# Mutating a minibinder against a Larkinella nucleotidyl transferase domain protein

The target is a polymerase nucleotidyl transferase domain-containing protein from Larkinella, possibly just one domain of it: MVKLDHPPLLGEGFRTIGVWQLDEYFLRPFQDTVVDPARRRYLINNFKLYLRELVKLQIQIEIWIDGSFTTKSPEPDDIDIVVWIDQPDLDTLSGPMLVLFDRMITERELVKVRYNIDVYLGERGNENDEAKFLKLFTGGHLAHYTKGFFKLILTDV

The starting design is a 74-residue minibinder: MRKKTPEYVRHLLLVQISVFQELVEIYRQAGYQNPDIKRKIRKKRRRIRRIIRRYRSMVSDDLIRFLLDVLRRN

Computed backbone of the complex, before any changes:
């Protein structure tokens, strides 16, 4: 069975956004429809909580956001993300910070149950990882359909 | 990260028990009605017991008692 595709919110390339813009890009376009976008509100609220935990790691984190959440689908099941971390920064984590990293990134089943986020780890600057996730996330499975995705830079605030 | 040191085994167990406890709390908040979460709790319980058994000599008796007590209560 082939799932029906929805048009992407961004046709090509990247758009860099902040946490404060999540509602603008992923909720507001759906608020004038007949269907209440309650699922999208739920996912965005969970994502904000998830990001608040990641900030506690105090390392530079870049996030790619993709999947049906970045399409015109009114009720996506989850948010698909890649969390990009420099290997030297990852190597500095120990004790409670390494526990936090494992709970928020490595333990993918917990993250999916708790936040409805399908998280992947990417090594920042690794060309093989970048090529892998570009292929996975750009939606080339239908040859006529290009798709952009969103980038979020997580700051230490 | 070395996978066979006492520090790594302790770290692994602390992560696993923390995840177990959070899954139990999510299951409770769902009114004990979610079979997928119940299955994940059961799998995590077995994994913790397997790690304890496999690496018994690297883990303090106090930590083992704490872990088994948490598992028994839930």
């Amino acid at each position: 069975m082939v799932k029906l595709d929805h048009p992407p919110l961004l046709g090509e390339g990247f758009r860099t956004i902040g946490v404060w813009q999540l509602d603008e890009y992923f909720l507001r376009p759906f608020q004038d429809t007949v269907v209440d976008p309650a699922r999208r509100r739920y996912l965005i609220n969970n994502f904000k909580l998830y990001l608040r935990e990641l900030v506690k790691l105090q390392i530079q984190i870049e996030i790619w956001i993709d999947g049906s959440f970045t399409t015109k689908s009114p009720e996506p099941d989850d948010i698909d993300i890649v969390v990009w971390i420099d290997q030297p920064d990852l190597d500095t984590l120990s004790g409670p910070m390494l526990v936090l990293f494992d709970r928020m990134i490595t333990e993918r089943e917990l993250v999916k149950v708790r936040y409805n986020i399908d998280v992947y780890l990417g090594e920042r600057g690794n060309e093989n990882d970048e090529a892998k996730f570009l292929k996975l996330f750009t939606g080339g499975h239908l040859a006529h359909y290009t798709k952009g995705f969103f980038k979020l830079i997580l700051t230490d605030v | 990260m070395r996978k066979k040191t006492p520090e790594y085994v302790r770290h692994l167990l602390l992560v696993q028990i923390s995840v177990f406890q959070e899954l139990v709390e999510i299951y409770r908040q769902a009114g004990y009605q979610n079979p997928d979460i119940k299955r994940k709790i059961r799998k995590k319980r077995r994994r913790i017991r397997r790690i304890i058994r496999r690496y018994r000599s690297m883990v303090s008796d106090d930590l083992i008692r704490f872990l088994l007590d948490v598992l028994r209560r839930n």

The site is mostly helical, with the target's hydrophobic L98, V99, L110 and V113 set among charged D102, R103, E109 and R114, and E107 on a loop. The binder lays helix 1 along it, from H11 to I26, while helix 2 contributes I37, K40 and K44.

All structures and binding outcomes here are computed, not measured. Each mutant is made from, and compared with, the best design so far, called the template.

## 1. L23F

L23F, in helix 1, is predicted to be helpful. The leucine touches only the target's L110, whereas the phenylalanine also reaches E109 and V113. The larger ring probably covers more of this hydrophobic patch, and the mutant becomes the template.

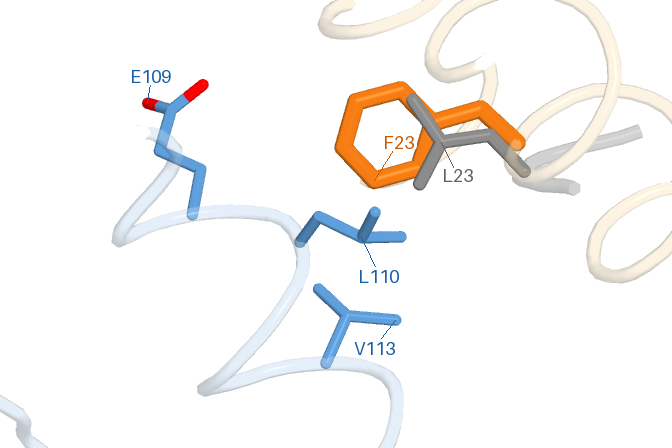
L23F beside target E109, L110 and V113, with the old side chain gray, the new one orange and target residues blue. The close-ups each come from a single predicted structure, whose polar contacts are dashed; the text counts only contacts that most of the models share.

## 2. F23H

With F23H, the design ranks far worse. The phenylalanine rests against target E109, L110 and V113, but the histidine mutant cannot be placed reliably on the target. A smaller, polar ring is presumably a poor cover for leucine and valine, so F23 stays.

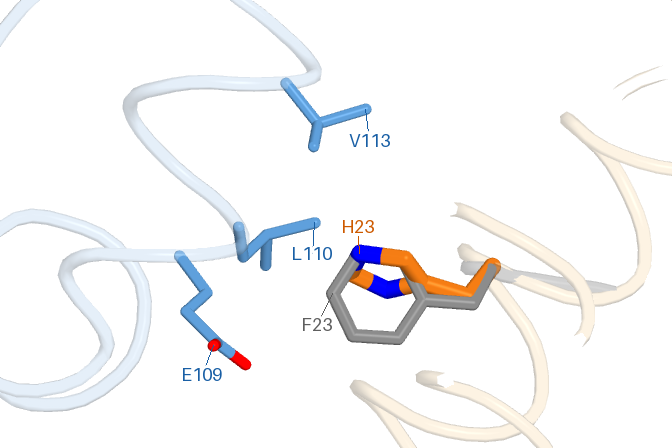
F23H laid onto the template's pose, with target E109, L110 and V113.

## 3. S18D and K44R

Together, S18D and K44R make the modelled interaction much weaker. In helix 1, D18 turns a hydrogen bond to target R103 into a salt bridge. In helix 2, R44 keeps the bridge to target E107 and adds E109, while the binder's V15 loses target V99. The added charge pairs look favorable, so the contacts hardly explain the drop, and neither mutation can be singled out. Both are discarded.

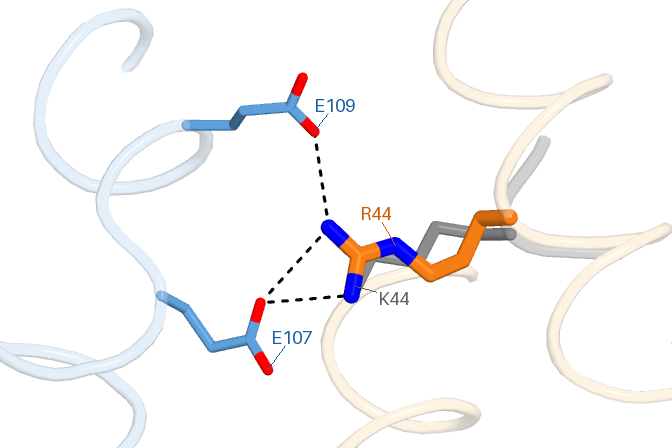
K44R with target E107 and E109.

## 4. I37A

I37A, in helix 2, is expected to hurt badly. Isoleucine leans on target V113, which alanine no longer reaches. The binder's K40 also goes from a salt bridge with target E109 to simple packing, and its V15 loses target E107. I37 may therefore help seat both helices, and it is retained.

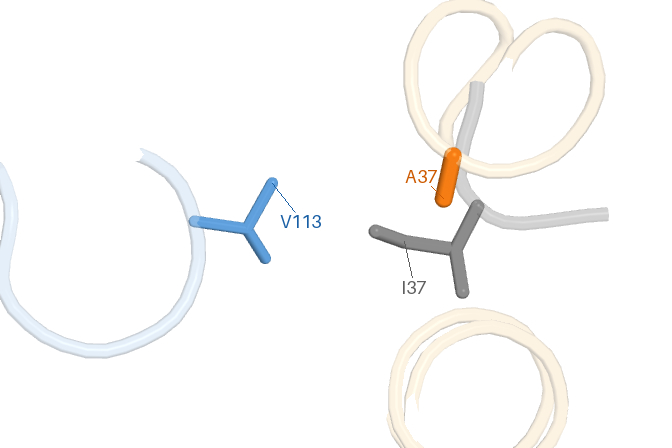
I37A beside target V113.

## 5. Q21E

Q21E is predicted to be harmless, though no improvement. Neither side chain at this helix 1 position makes a lasting contact with the target, which probably explains why the added charge matters little. The template keeps Q21.

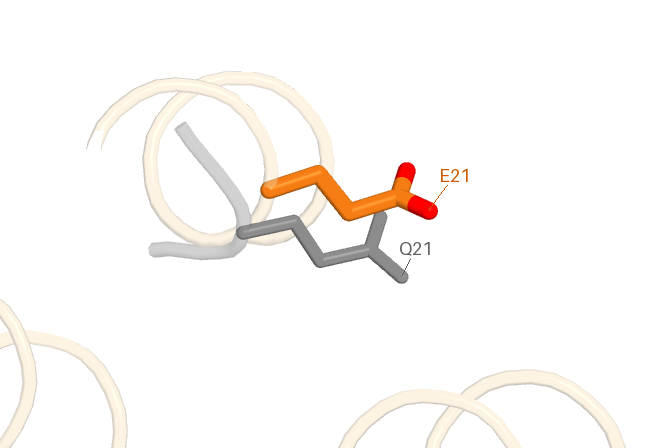
Q21E, with no target residue near enough to draw.

## 6. I26G

The predicted effect of I26G is negative. Glycine removes this helix 1 contact with target V113, and the binder's I37 loses V113 too. The two isoleucines seem to support each other there, and glycine may also loosen the helix. The mutation is dropped.

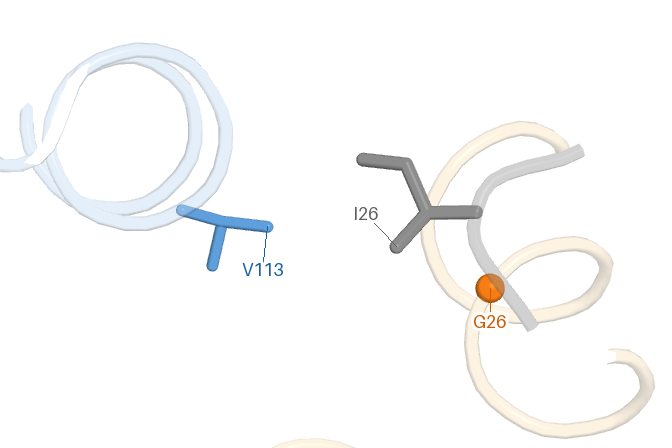
I26G next to target V113.

## 7. S18N and F23W

The mutant combining S18N and F23W ranks far worse. In the template, S18 hydrogen-bonds to target R103 and F23 covers the patch around target L110; the mutant has no dependable binding mode to compare. Tryptophan may be too bulky, but the asparagine could also be responsible. Neither is kept.

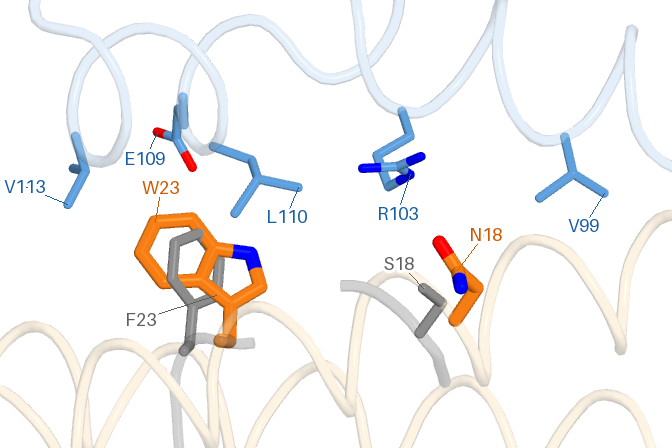
F23W and S18N with target V99, R103, E109, L110 and V113.

## 8. S18F

The modelled interaction gets weaker with S18F. The ring lies against target R103 in place of serine's hydrogen bond, and the binder's E22 loses its salt bridge to that arginine. Perhaps the ring crowds R103 away from the glutamate. The template is unchanged.

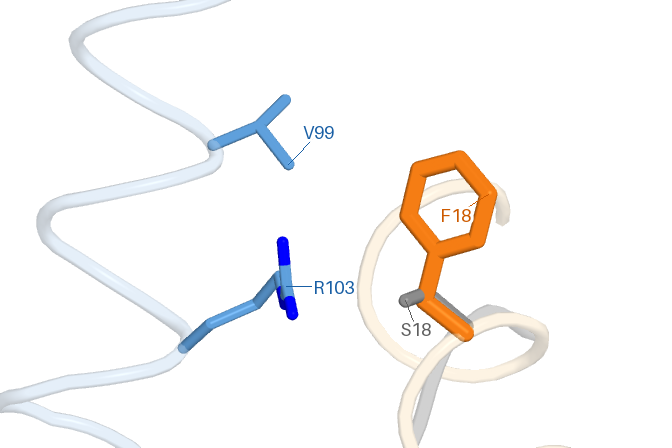
S18F with target V99 and R103.

## 9. Q16E and F23S

Pairing Q16E with F23S is predicted to be very harmful. No trustworthy arrangement of the complex emerges, so only the old contacts offer clues. Q16E puts an acid where glutamine hydrogen-bonds to the acidic target E107, and F23S strips the ring from target E109, L110 and V113. Either could account for the result, and both are set aside.

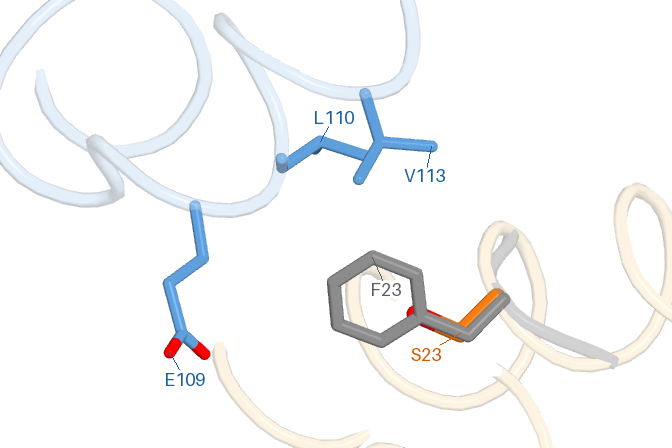
F23S superimposed on the template's pose, with target E109, L110 and V113.

## 10. S18I

S18I ranks better. Like phenylalanine, isoleucine trades the hydrogen bond to target R103 for packing, but here the binder's E22 keeps its salt bridge. A compact hydrophobe can plausibly lie along the arginine's aliphatic stem without disturbing its charged tip. The template now carries S18I and L23F.

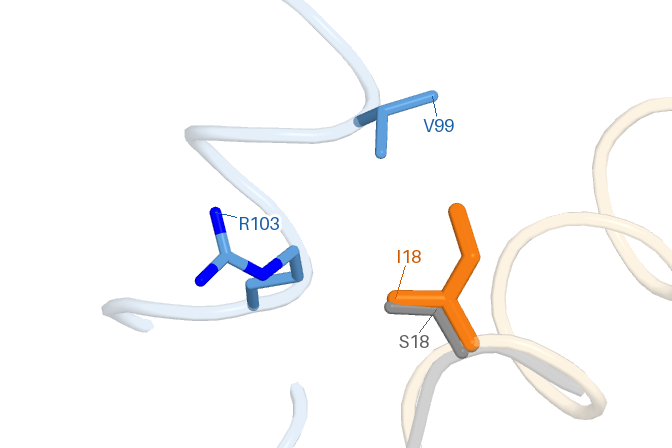
S18I with target V99 and R103.

## 11. L14I

L14I leaves the modelled interaction essentially unchanged. Both isomers only graze target V99 from helix 1, so their branching probably makes little difference. L14 stays.

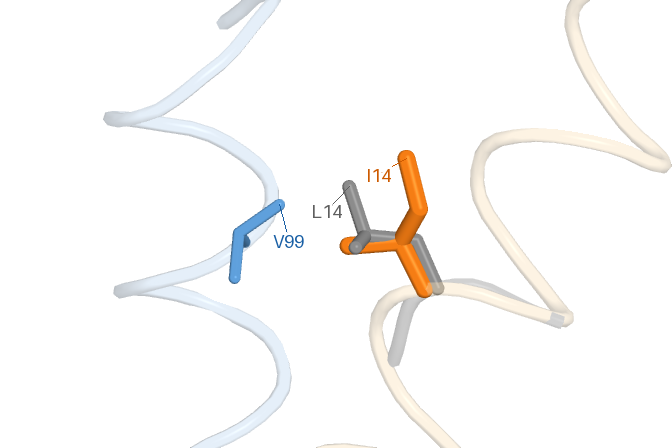
L14I near target V99.

## 12. N34D

The predicted effect of N34D is neutral. This binder loop position has no persistent partner on the target as either amide or acid, which fits the result. The mutation is not carried forward.

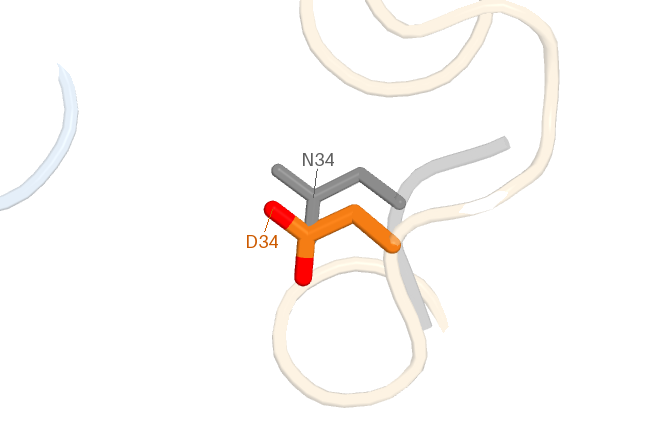
N34D, with no target residue close enough to show.

## 13. I26L and K40H

With I26L and K40H, the modelled interaction gets stronger. In helix 1, L26 stays against target R114 but gives up V113. In helix 2, H40 also leaves V113, and replaces lysine's salt bridge to target E109 with a hydrogen bond and packing. These exchanges do not clearly explain the gain, and the credit cannot be divided. Both mutations join the template.

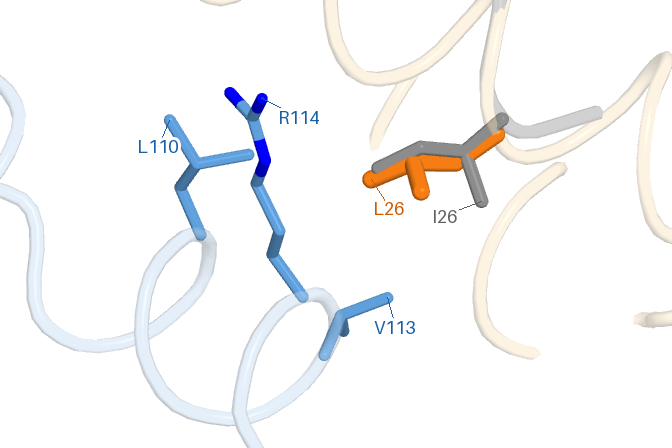
I26L with target L110, V113 and R114.

## 14. L26D

L26D is expected to hurt. Aspartate keeps leucine's contact with target R114, adds a salt bridge to it and touches V113, while the binder's E22 gains packing against R114. The contacts alone would suggest the opposite result; the cost of partly burying a carboxylate one turn from E22 may outweigh them. L26 remains.

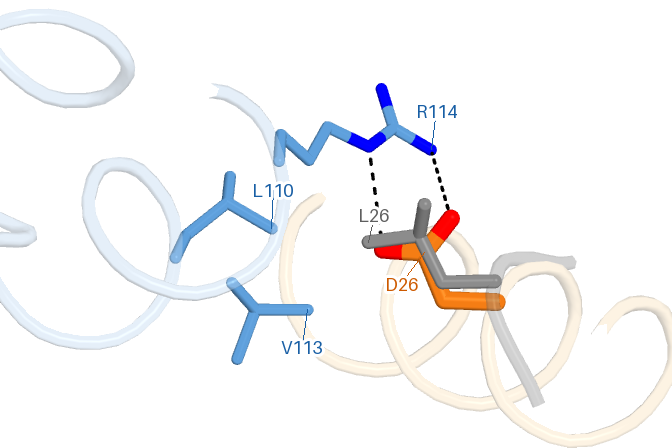
L26D with target L110, V113 and R114.

## 15. V15F

V15F, in helix 1, has a strongly negative predicted effect. Valine nestles among target V99, D102 and E107, whereas the phenylalanine mutant finds no convincing placement. The space is probably too tight for a ring, and V15 is kept.

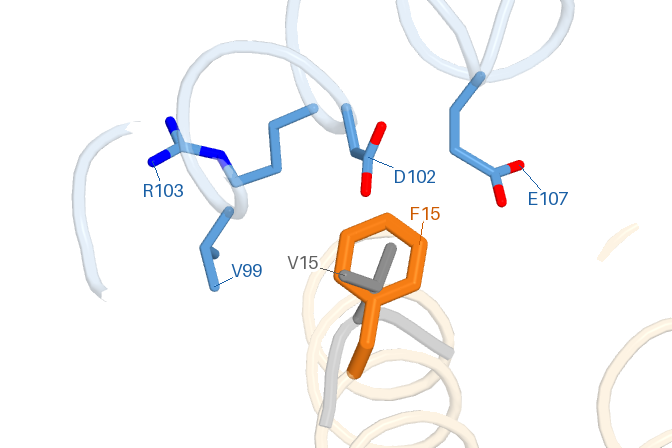
V15F among target V99, D102, R103 and E107.

## 16. Q16V

Q16V ranks far worse than the template. Glutamine hydrogen-bonds from helix 1 to target E107, which a valine side chain cannot do, and the mutant's position on the target becomes uncertain. That bond may be an anchor, although valine's lower helix propensity could contribute. Q16 stays.

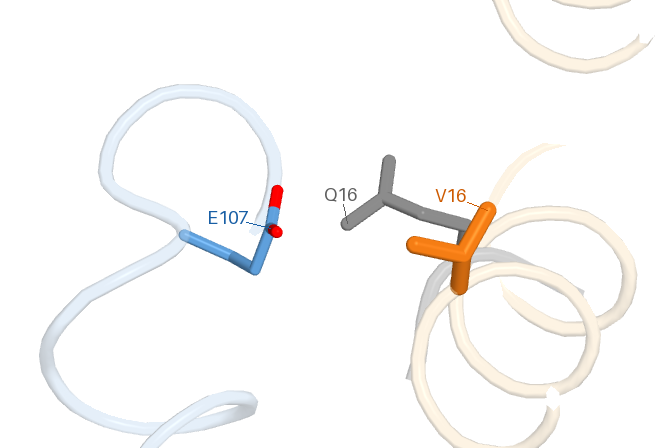
Q16V laid onto the template's pose, with target E107.

## 17. E22V

The modelled interaction gets much weaker with E22V. Glutamate bridges from helix 1 to target R103 and R114 while touching L110. Valine packs against L110 and R114 but cannot pair with either charge, and the binder's I18 loses R103. E22 probably holds the arginines in position, and it is retained.

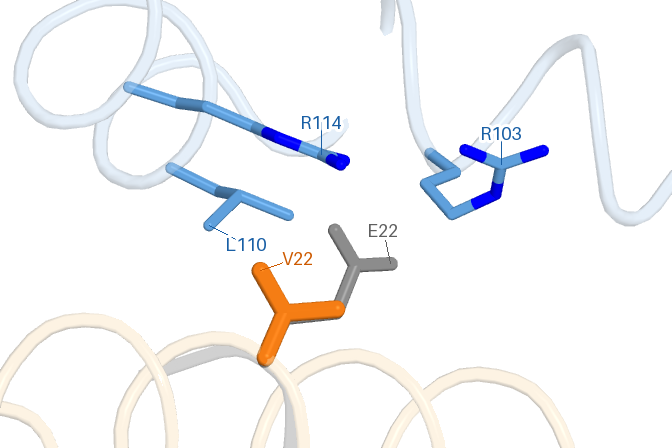
E22V with target R103, L110 and R114.

## The final design and what the target wants

The best design is mutant 13, carrying S18I, L23F, I26L and K40H: MRKKTPEYVRHLLLVQIIVFQEFVELYRQAGYQNPDIKRHIRKKRRRIRRIIRRYRSMVSDDLIRFLLDVLRRN

It ranks far better than the starting design, and its interface is predicted with confidence.

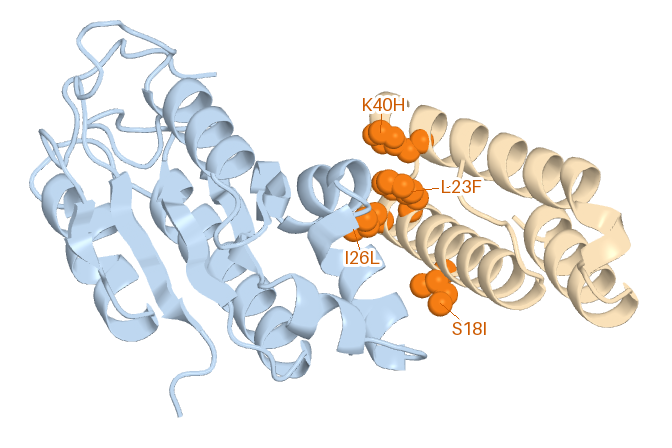
The whole final complex, with the target pale blue, the binder pale orange and side chains that differ from the start as orange spheres.

The predictions favor a helix 1 face with carefully sized hydrophobes: a small valine at binder position 15, isoleucine at 18 against target R103, and phenylalanine at 23 over target L110 and V113. From helix 2, they favor a side chain at 37 large enough to reach V113, as isoleucine is. Among polar residues, they favor the binder's Q16 hydrogen-bonding to target E107, and its E22 between target R103 and R114.

The binder's L26 and H40 are favored as a pair. Its H11 and V19 also line the final interface, and its K43 and K44 form salt bridges with target E109 and E107 respectively, but none of these last four positions is tested alone. The substitutions at peripheral binder positions 14, 21 and 34 make little predicted difference.

The predictions argue against phenylalanine at 15 or 18, histidine at 23, valine at 16 or 22, and trimming away the side chain at 26 or 37. They also caution against adding salt bridges just because opposite charges lie nearby, since the mutants with aspartate at 18 or 26 gain them and still rank worse. They favor well-fitted packing that leaves the polar contacts of the binder's Q16 and E22 intact.